The target was the bacterial protein Collagenase NC10/endostatin.

Target sequence: MAHTGKRALPAVLLALGFLTPAAAQQPGEMSFFVTSAGPGQGADLGGLAGADAHCQRLAQAAGAGGHSWRAYLSTQGAGAVHARDRIGRGPWRNRSGVVIAQSVADLHSAANALTKQTALTEAGAVVNGRGDTPNTHDILTGSQPDGTAFPAGEDRTCRNWTSSTEGAAMVGHSDRIGLRDDAESVSWNTSHPSRGCSAPALQASGGAGLFYCFAVD

Starting minibinder sequence: MKYTREDVMAMSMEQFIEFYDARMADPNSDLPPELRQQLEAGAAAGANDENHQEMFIKYLKKQQQQ

Backbone model:
């Protein structure tokens, strides 16, 4: 008797669309996102530990705090850490349930499923990219295309994510779009260095201090 | 004007930033007045390097089609 009023009459023919078989999006199934905001100190993320804590905080607020989260960031110098080694094994799903990569190897191949429409924030929003103002598709990675650290020398990590002033960070394009079709222009993780490490410098070059977060479990 | 759409298209972002900064800092540069006004209006509205590069390309494409 409780079933009769809500479902049968308005929707017998019309409500088939209301009961769509599409999988409900579950926040706890998210295992990848672009941060909706950086921590507020430019590329001084508090090192890898600070970046990971930021990933965890945003994931927690979005209902995905049951995973352990790590930022996709490399460091440089003695004991350099490679982003590819930090992020677990996959598969990884965005906020909408789309698999962006099946494995570490898949993520670092041309076939990964990152696009403007799939590189979503923890809240499921599209990151501003080509065609938007401001364009904020520059995502901090400090990483080479295969997910490994840059050699010691020119700073590509804003002093291993501790500088809000000196240095530069390697960024990728979250929408995989640039003015040219070459590898750098369409790279999700290795496109060009930032103007600097301060929040204004990152914003001026095309970013907002954003980074990728991956569930490791 | 001493540069074409193709010249700007070929620049890396690092090269474009240097090119852009020099022209914006010099009021007597070869930057067309209309384009300077568009770039200044864009910057005031929050445009950044990625946006400015697109604006250059769009402007120069329009000039080539006239």
């Amino acid at each position: 008797m409780a079933h009769t009023g809500k479902r049968a009459l308005p929707a017998v023919l019309l409500a088939l669309g209301f009961l769509t078989p599409a999988a409900a999006q579950q926040p706890g199934e998210m295992s990848f996102f672009v941060t909706s905001a950086g921590p507020g100190q430019g590329a001084d993320l508090g090192g890898l530990a600070g970046a990971d804590a930021h990933c965890q905080r945003l994931a927690q607020a979005a209902g995905a705090g049951g995973h352990s989260w790590r930022a996709y960031l490399s460091t440089q110098g003695a004991g350099a850490v490679h982003a590819r080694d930090r992020i677990g094994r996959g598969p990884w799903r965005n906020r909408s349930g789309v698999v962006i990569a099946q494995s570490v190897a898949d993520l670092h191949s041309a076939a990964n499923a990152l696009t403007k429409q799939t590189a979503l924030t923890e809240a499921g929003a599209v990151v501003n990219g080509r065609g938007d103002t401001p364009n904020t598709h520059d995502i901090l990675t400090g990483s080479q295309p295969d997910g490994t650290a840059f050699p010691a020398g020119e700073d590509r990590t804003c002093r291993n994510w501790t500088s809000s002033t000196e240095g530069a960070a390697m960024v990728g394009h979250s929408d995989r779009i640039g003015l040219r079709d070459d590898a750098e222009s369409v790279s999700w993780n290795t496109s060009h260095p930032s103007r600097g490490c301060s929040a204004p410098a990152l914003q001026a070059s095309g970013g907002a201090g954003l980074f990728y977060c991956f569930a490791v479990d | 004007m001493k540069y074409t759409r193709e010249d700007v298209m070929a620049m890396s972002m690092e090269q474009f930033i240097e090119f852009y900064d020099a022209r914006m800092a010099d009021p007597n540069s070869d930057l067309p007045p209309e384009l300077r006004q568009q770039l200044e209006a864009g910057a005031a509205a929050g445009a950044n390097d990625e946006n400015h590069q697109e604006m250059f390309i769009k402007y120069l494409k329009k000039q080539q089609q006239q």

All structures and outcomes described here were computed from models of the binding interface, and none was measured.

## Variant 1: position 54

The binder's glutamate 54, in helix 4, was changed to threonine. The starting design could not be placed reliably on the target, so none of its residues had known contacts. With this mutation, predicted binding held about level. Thr54 formed a hydrogen bond to target Arg130, but this brought no clear advantage, and the starting design was kept.

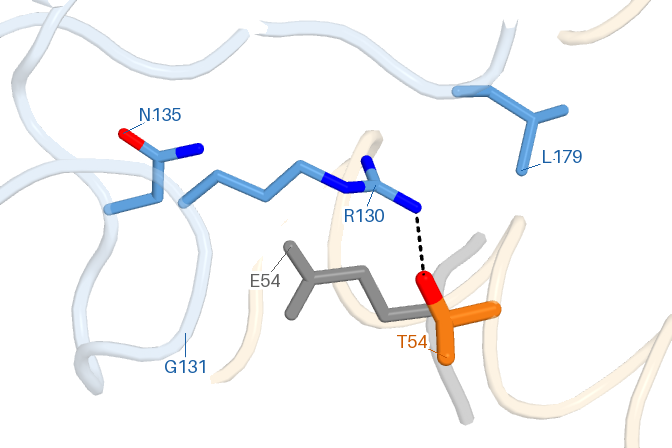
Glutamate 54 to threonine, with the old side chain in gray, the new one in orange, and target Arg130, Gly131, Asn135 and Leu179 in blue. Only one of the repeated predictions is pictured each time, with dashes for its possible hydrogen bonds; the description keeps to bonds found in a majority of the models.

## Variant 2: positions 50 and 54

Glutamate 50 to asparagine and glutamate 54 to arginine together removed two negative charges from helix 4 and added a positive one. The binder bearing them was predicted to stick less well than the starting design. It also lacked a dependable placement, so no contacts could explain the decline.

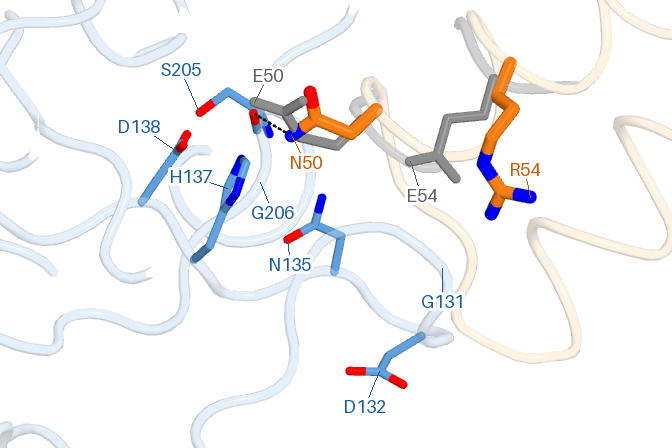
Glutamate 50 to asparagine and glutamate 54 to arginine, with target residues including Asp132, Asn135, His137 and Asp138.

## Variant 3: position 51

Asparagine 51 to arginine put a long, positive side chain in place of a small, neutral one in helix 4. As a result, predicted affinity was lost. The binder's position remained uncertain, leaving the cause unknown, and the mutation was dropped.

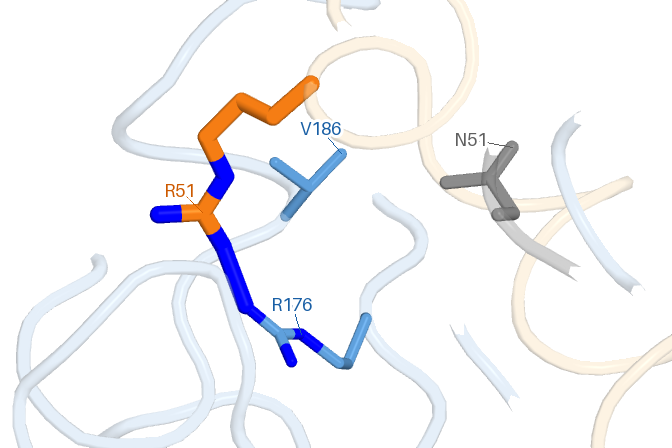
Asparagine 51 to arginine, with target Arg176 and Val186 and the old binder overlaid on the new pose.

## Variant 4: positions 13 and 46

Methionine 13 to asparagine made a site in helix 2 shorter and more polar, while glycine 46 to leucine added bulk to a loop. The predicted consequence was weaker binding. No trustworthy arrangement of the complex emerged, and neither mutation could be blamed individually.

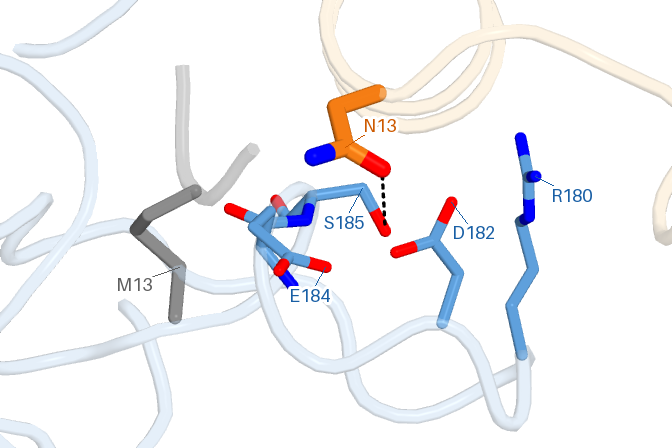
Methionine 13 to asparagine, with target Arg180, Asp182, Glu184 and Ser185 and the old binder overlaid on the new pose.

## Variant 5: position 48

Asparagine 48 to methionine placed a long, flexible, nonpolar side chain in the loop just before helix 4. This binder was expected to hold the target less well than the starting design. It found no well-defined site, so the model offered no structural reason.

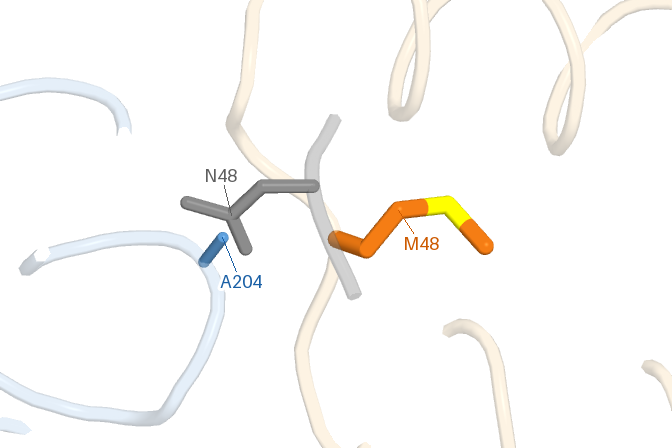
Asparagine 48 to methionine, with target Ala204 and the old binder superimposed on the new pose.

## Variant 6: positions 21 and 46

Aspartate 21 to phenylalanine, in helix 2, and glycine 46 to isoleucine, in the loop, both introduced hydrophobic side chains. Computed affinity fell, and the starting design remained the best design so far. The placement was again unresolved. Both replacements of Gly46 had accompanied a decline, but neither had been tested alone.

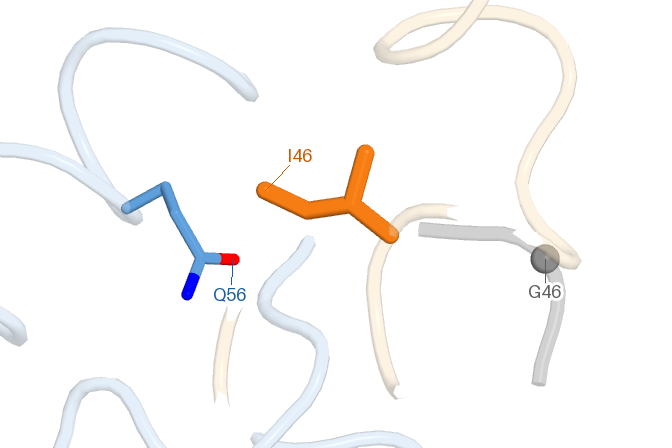
Glycine 46 to isoleucine, with target Gln56 and the old binder superimposed on the new pose.

## Variant 7: position 48

Asparagine 48 to threonine exchanged the loop's amide, which had no known partner, for a compact, branched side chain. Predicted binding improved greatly, making this the best design so far.

The binder now took a definite position, with Thr48 resting against target Gly206. Glycine has no side chain and allows a close approach to the backbone. Threonine may have fitted there better than asparagine or the longer methionine, or its branching may have steadied the loop leading into helix 4.

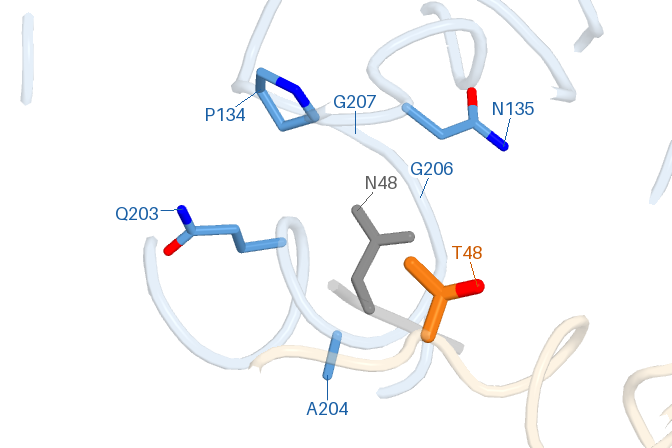
Asparagine 48 to threonine, with target residues including Asn135, Gln203, Ala204 and Gly206.

## Variant 8: positions 49 and 50

Aspartate 49 to threonine and glutamate 50 to aspartate altered the start of helix 4. Asp49 had formed a salt bridge with target Arg195 and a backbone-to-backbone hydrogen bond with target Ala204. Glu50 had lain against the target's Arg130 and Gly178, pairing with that arginine's charge and hydrogen bonding to the backbone of target Leu179.

The binder bearing both mutations was predicted to stick far less well than the best design so far, and its defined placement disappeared. Removing one acid and shortening the other probably disturbed the pairing with the two arginines, though their separate effects were unknown.

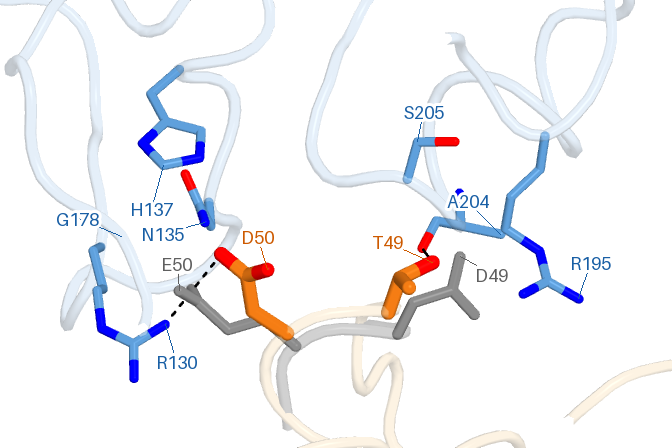
Aspartate 49 to threonine and glutamate 50 to aspartate, with target residues including Arg130, Gly178, Arg195 and Ala204.

## Variant 9: positions 13 and 17

Methionine 13 to glutamine was combined with isoleucine 17 to valine in helix 2. Met13 had rested on target His192, and Ile17 on target Arg195. Predicted affinity was gained, and both mutations joined Thr48 in the best design so far.

Gln13 stayed against His192 and added hydrogen bonds to it and to the backbone of target Ser205, whereas Val17 only grazed Arg195. Glutamine has roughly methionine's reach but ends in an amide that can both donate and accept hydrogen bonds. That plausibly explained the gain, although valine may have contributed.

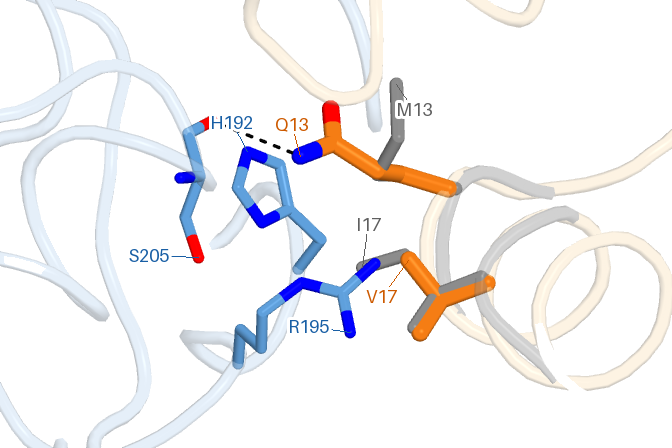
Methionine 13 to glutamine and isoleucine 17 to valine, with target His192, Arg195 and Ser205.

## Variant 10: position 54

Glutamate 54 to aspartate shortened a helix 4 acid that had formed a salt bridge with target Arg130 and leaned on target Leu179. Modelled binding was essentially unchanged, and the mutation was not adopted. Asp54 kept the salt bridge, while both it and binder Glu50 lost their packing against Leu179. The charge pairing apparently mattered more here than side-chain length.

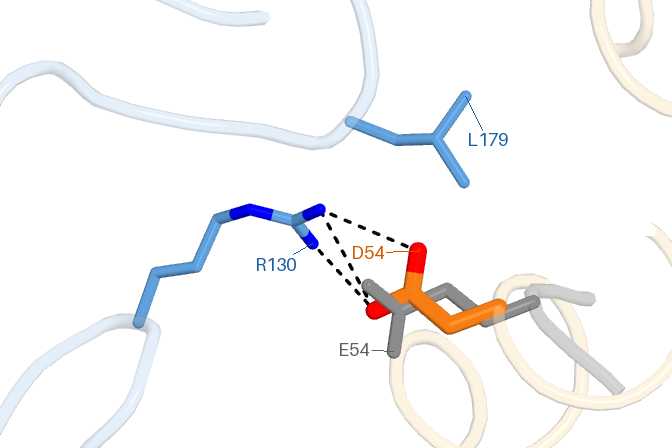
Glutamate 54 to aspartate, with target Arg130 and Leu179.

## Variant 11: position 13

Glutamine 13 to phenylalanine replaced the amide that bonded to the target's His192 and Ser205 with an aromatic ring. This binder was predicted to attach less well than the best design so far. Phe13 lay against both residues but made neither hydrogen bond, suggesting that filling the space could not substitute for polar contacts.

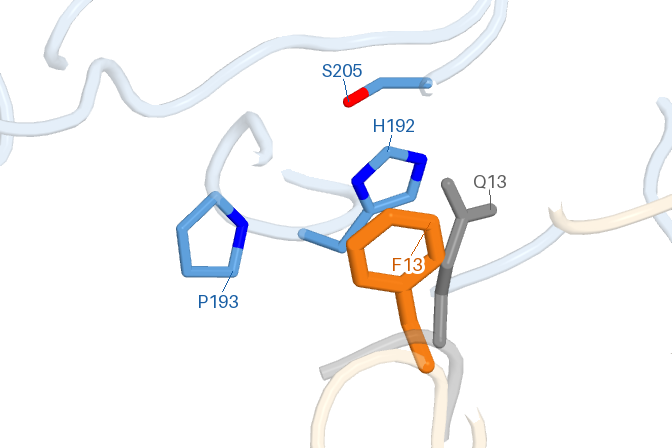
Glutamine 13 to phenylalanine, with target His192, Pro193 and Ser205.

## Variant 12: positions 49 and 54

Aspartate 49 to serine and glutamate 54 to glutamine neutralized two acids in helix 4. Asp49 had engaged target Arg195 and Ala204, and Glu54 target Arg130 and Leu179. The result was a large loss of predicted affinity, and the binder could no longer be located with confidence. Serine and glutamine can hydrogen bond but cannot balance an arginine's charge, so the loss of one or both salt bridges was the likely cause.

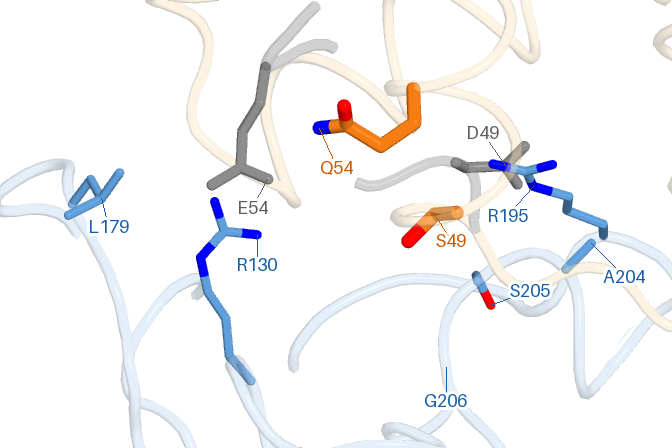
Aspartate 49 to serine and glutamate 54 to glutamine, with target residues including Arg130, Leu179, Arg195 and Ala204.

## Variant 13: position 21

Aspartate 21 to serine changed a helix 2 residue that had formed a salt bridge with target Arg195. Predicted binding worsened sharply. The small, neutral Ser21 scarcely reached the arginine. Because this mutation came alone, it was good evidence that the salt bridge mattered, even with binder Asp49 available to the same arginine.

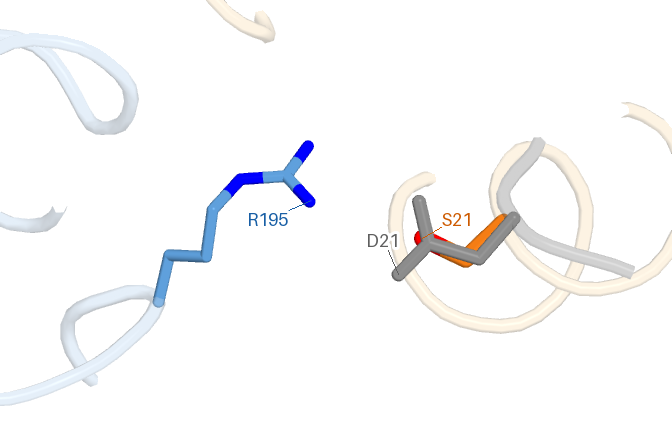
Aspartate 21 to serine, with target Arg195.

## Variant 14: positions 13 and 53

Glutamine 13 to asparagine shortened the amide that reached target His192 and Ser205, and glutamine 53 to leucine changed a helix 4 residue lying against target Leu179. The binder bearing this pair was expected to stick far less well than the best design so far.

Asn13 still touched His192 but lost both hydrogen bonds, probably for lack of reach, while Leu53 stayed against Leu179. Binder Glu50 traded its hydrogen bond to the Leu179 backbone for one to target Asn135, and the backbone of binder Met9 gained one to target Arg180. These shifts suggested a wider adjustment, which either mutation could have caused.

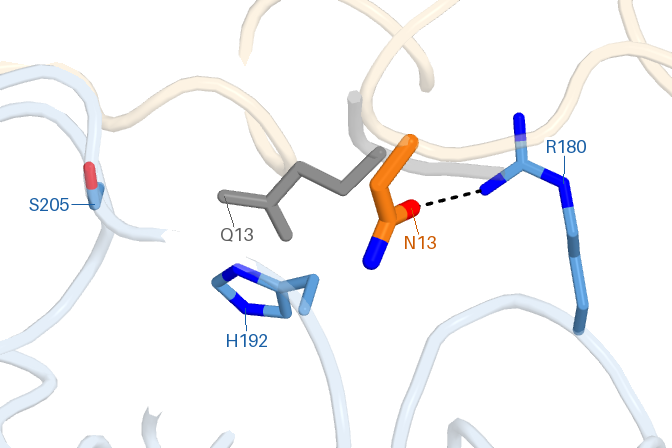
Glutamine 13 to asparagine, with target Arg180, His192 and Ser205.

## Variant 15: positions 49 and 54

Aspartate 49 to glutamine and glutamate 54 to isoleucine replaced acidic partners of target Arg195 and Arg130 with an amide and a hydrocarbon. Computed affinity dropped steeply, and no reliable bound position remained. Two different uncharged pairs had now behaved alike, which pointed to the missing charge more than to any particular replacement.

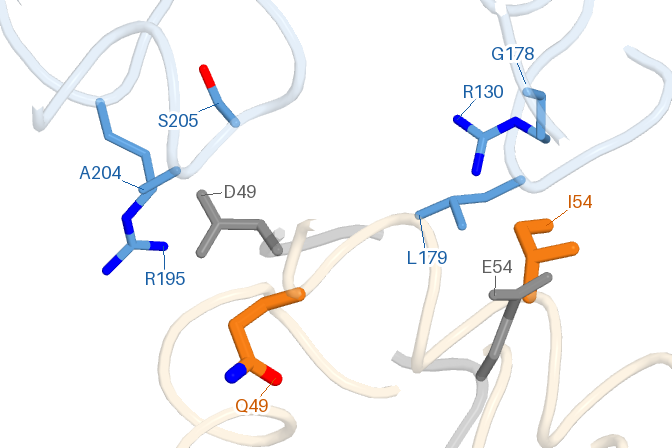
Aspartate 49 to glutamine and glutamate 54 to isoleucine, with target residues including Arg130, Leu179, Arg195 and Ala204.

## Variant 16: position 13

Glutamine 13 to glutamate kept the shape of the side chain bonded to target His192 and Ser205 but made it acidic. In the prediction, binding weakened, and Gln13 was retained.

Glu13 preserved the packing and hydrogen bond with His192 but lost the bond to the Ser205 backbone, and binder Glu50 no longer rested on target Leu179. A charged carboxylate cannot donate a hydrogen bond, so glutamine may have served as a donor to Ser205. The added charge may also have carried a cost.

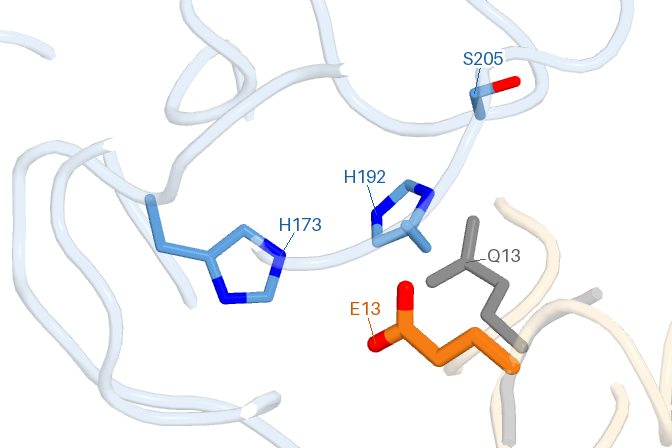
Glutamine 13 to glutamate, with target His173, His192 and Ser205.

## Variant 17: positions 53 and 54

Glutamine 53 to alanine and glutamate 54 to aspartate trimmed two neighbors in helix 4. Both had contacted target Leu179, and Glu54 had paired with target Arg130. This binder was predicted to stick better and became the best design so far.

Ala53 still touched Leu179, and Asp54 kept the salt bridge. Binder Gln13 gained packing against Leu179, while binder Glu50 gained a hydrogen bond to target His137 and lost its packing against Arg130. A backbone hydrogen bond to target Arg180 passed from binder Met11 to Ala10, and binder Glu14 no longer lay near the like charge of target Glu154.

Since Asp54 alone had made little difference, the gain probably came from Ala53 or from the combination. Smaller side chains may have let the binder settle more comfortably around Leu179.

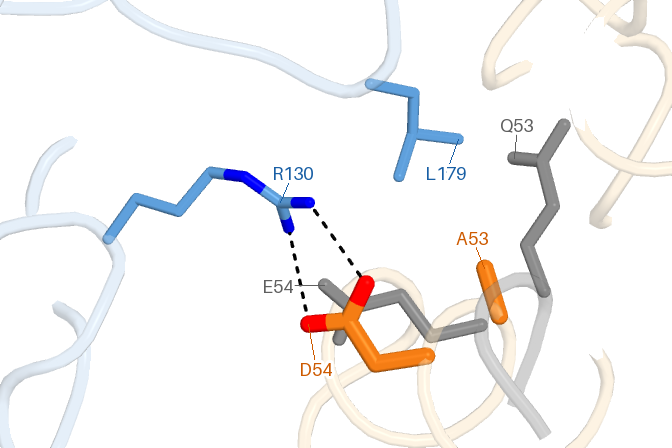
Glutamine 53 to alanine and glutamate 54 to aspartate, with target Arg130 and Leu179.

## Variant 18: positions 12 and 13

Serine 12 to glutamate, in the loop before helix 2, was paired with glutamine 13 to asparagine. Ser12 had only brushed target Leu179 and Arg180, whereas Gln13 had engaged target Leu179, His192 and Ser205. Much predicted affinity was lost as a result, and the pair was discarded.

Glu12 lay against Arg180, and Asn13 kept only its packing with His192. The backbone bond to Arg180 returned from binder Ala10 to Met11, and binder Glu50 shifted its packing from Leu179 to target Arg130. Asparagine again seemed too short, although it was never tested alone.

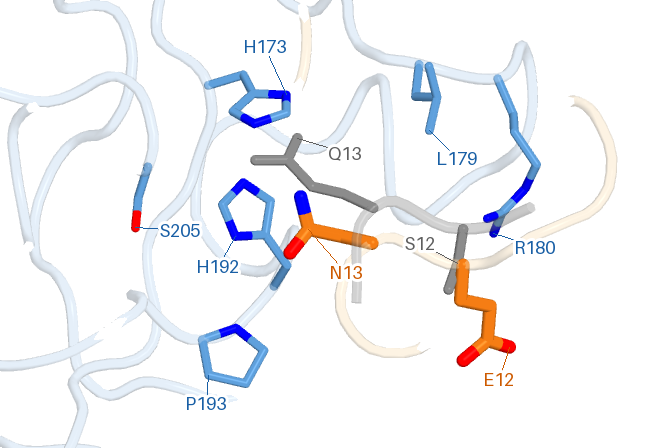
Serine 12 to glutamate and glutamine 13 to asparagine, with target residues including Leu179, Arg180, His192 and Ser205.

## What the predictions favored

The best design overall was variant 17, with a confidently modelled interface and far better predicted binding than the starting design. It carried methionine 13 to glutamine, isoleucine 17 to valine, asparagine 48 to threonine, glutamine 53 to alanine and glutamate 54 to aspartate.

Final sequence: MKYTREDVMAMSQEQFVEFYDARMADPNSDLPPELRQQLEAGAAAGATDENHADMFIKYLKKQQQQ

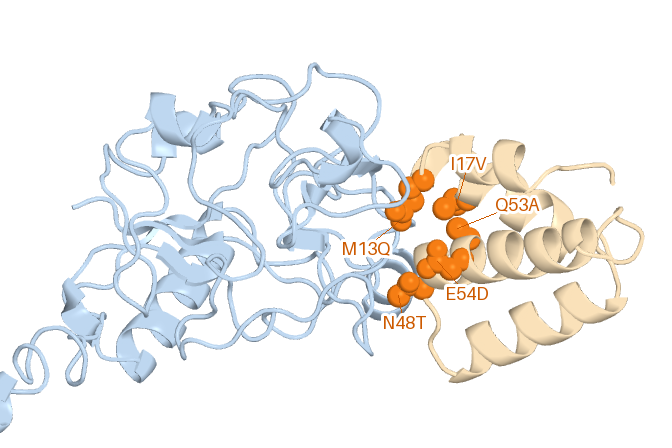
The whole final complex, with the target in pale blue, the binder in pale orange and the side chains that differ from the start as orange spheres.

The predictions favored acidic side chains facing the target's arginines: binder Asp21 and Asp49 at Arg195, and binder Glu50 and either acid at position 54 at Arg130. They also favored a compact threonine at position 48 against target Gly206, and a glutamine at position 13, long enough to hydrogen bond with both target His192 and the Ser205 backbone. A small alanine at position 53 suited target Leu179, at least alongside Asp54. Backbone hydrogen bonds from binder Ala10 and Gly46 to target Arg180 and Gln203, respectively, and the packing of binder Glu14 against target Pro193 completed the interface.

The predictions disfavored methionine at position 48 and an aromatic, acidic or probably shorter side chain at position 13. They weighed heavily against removing the charge at position 21, and against paired mutations of the helix 4 acids that took away Asp49.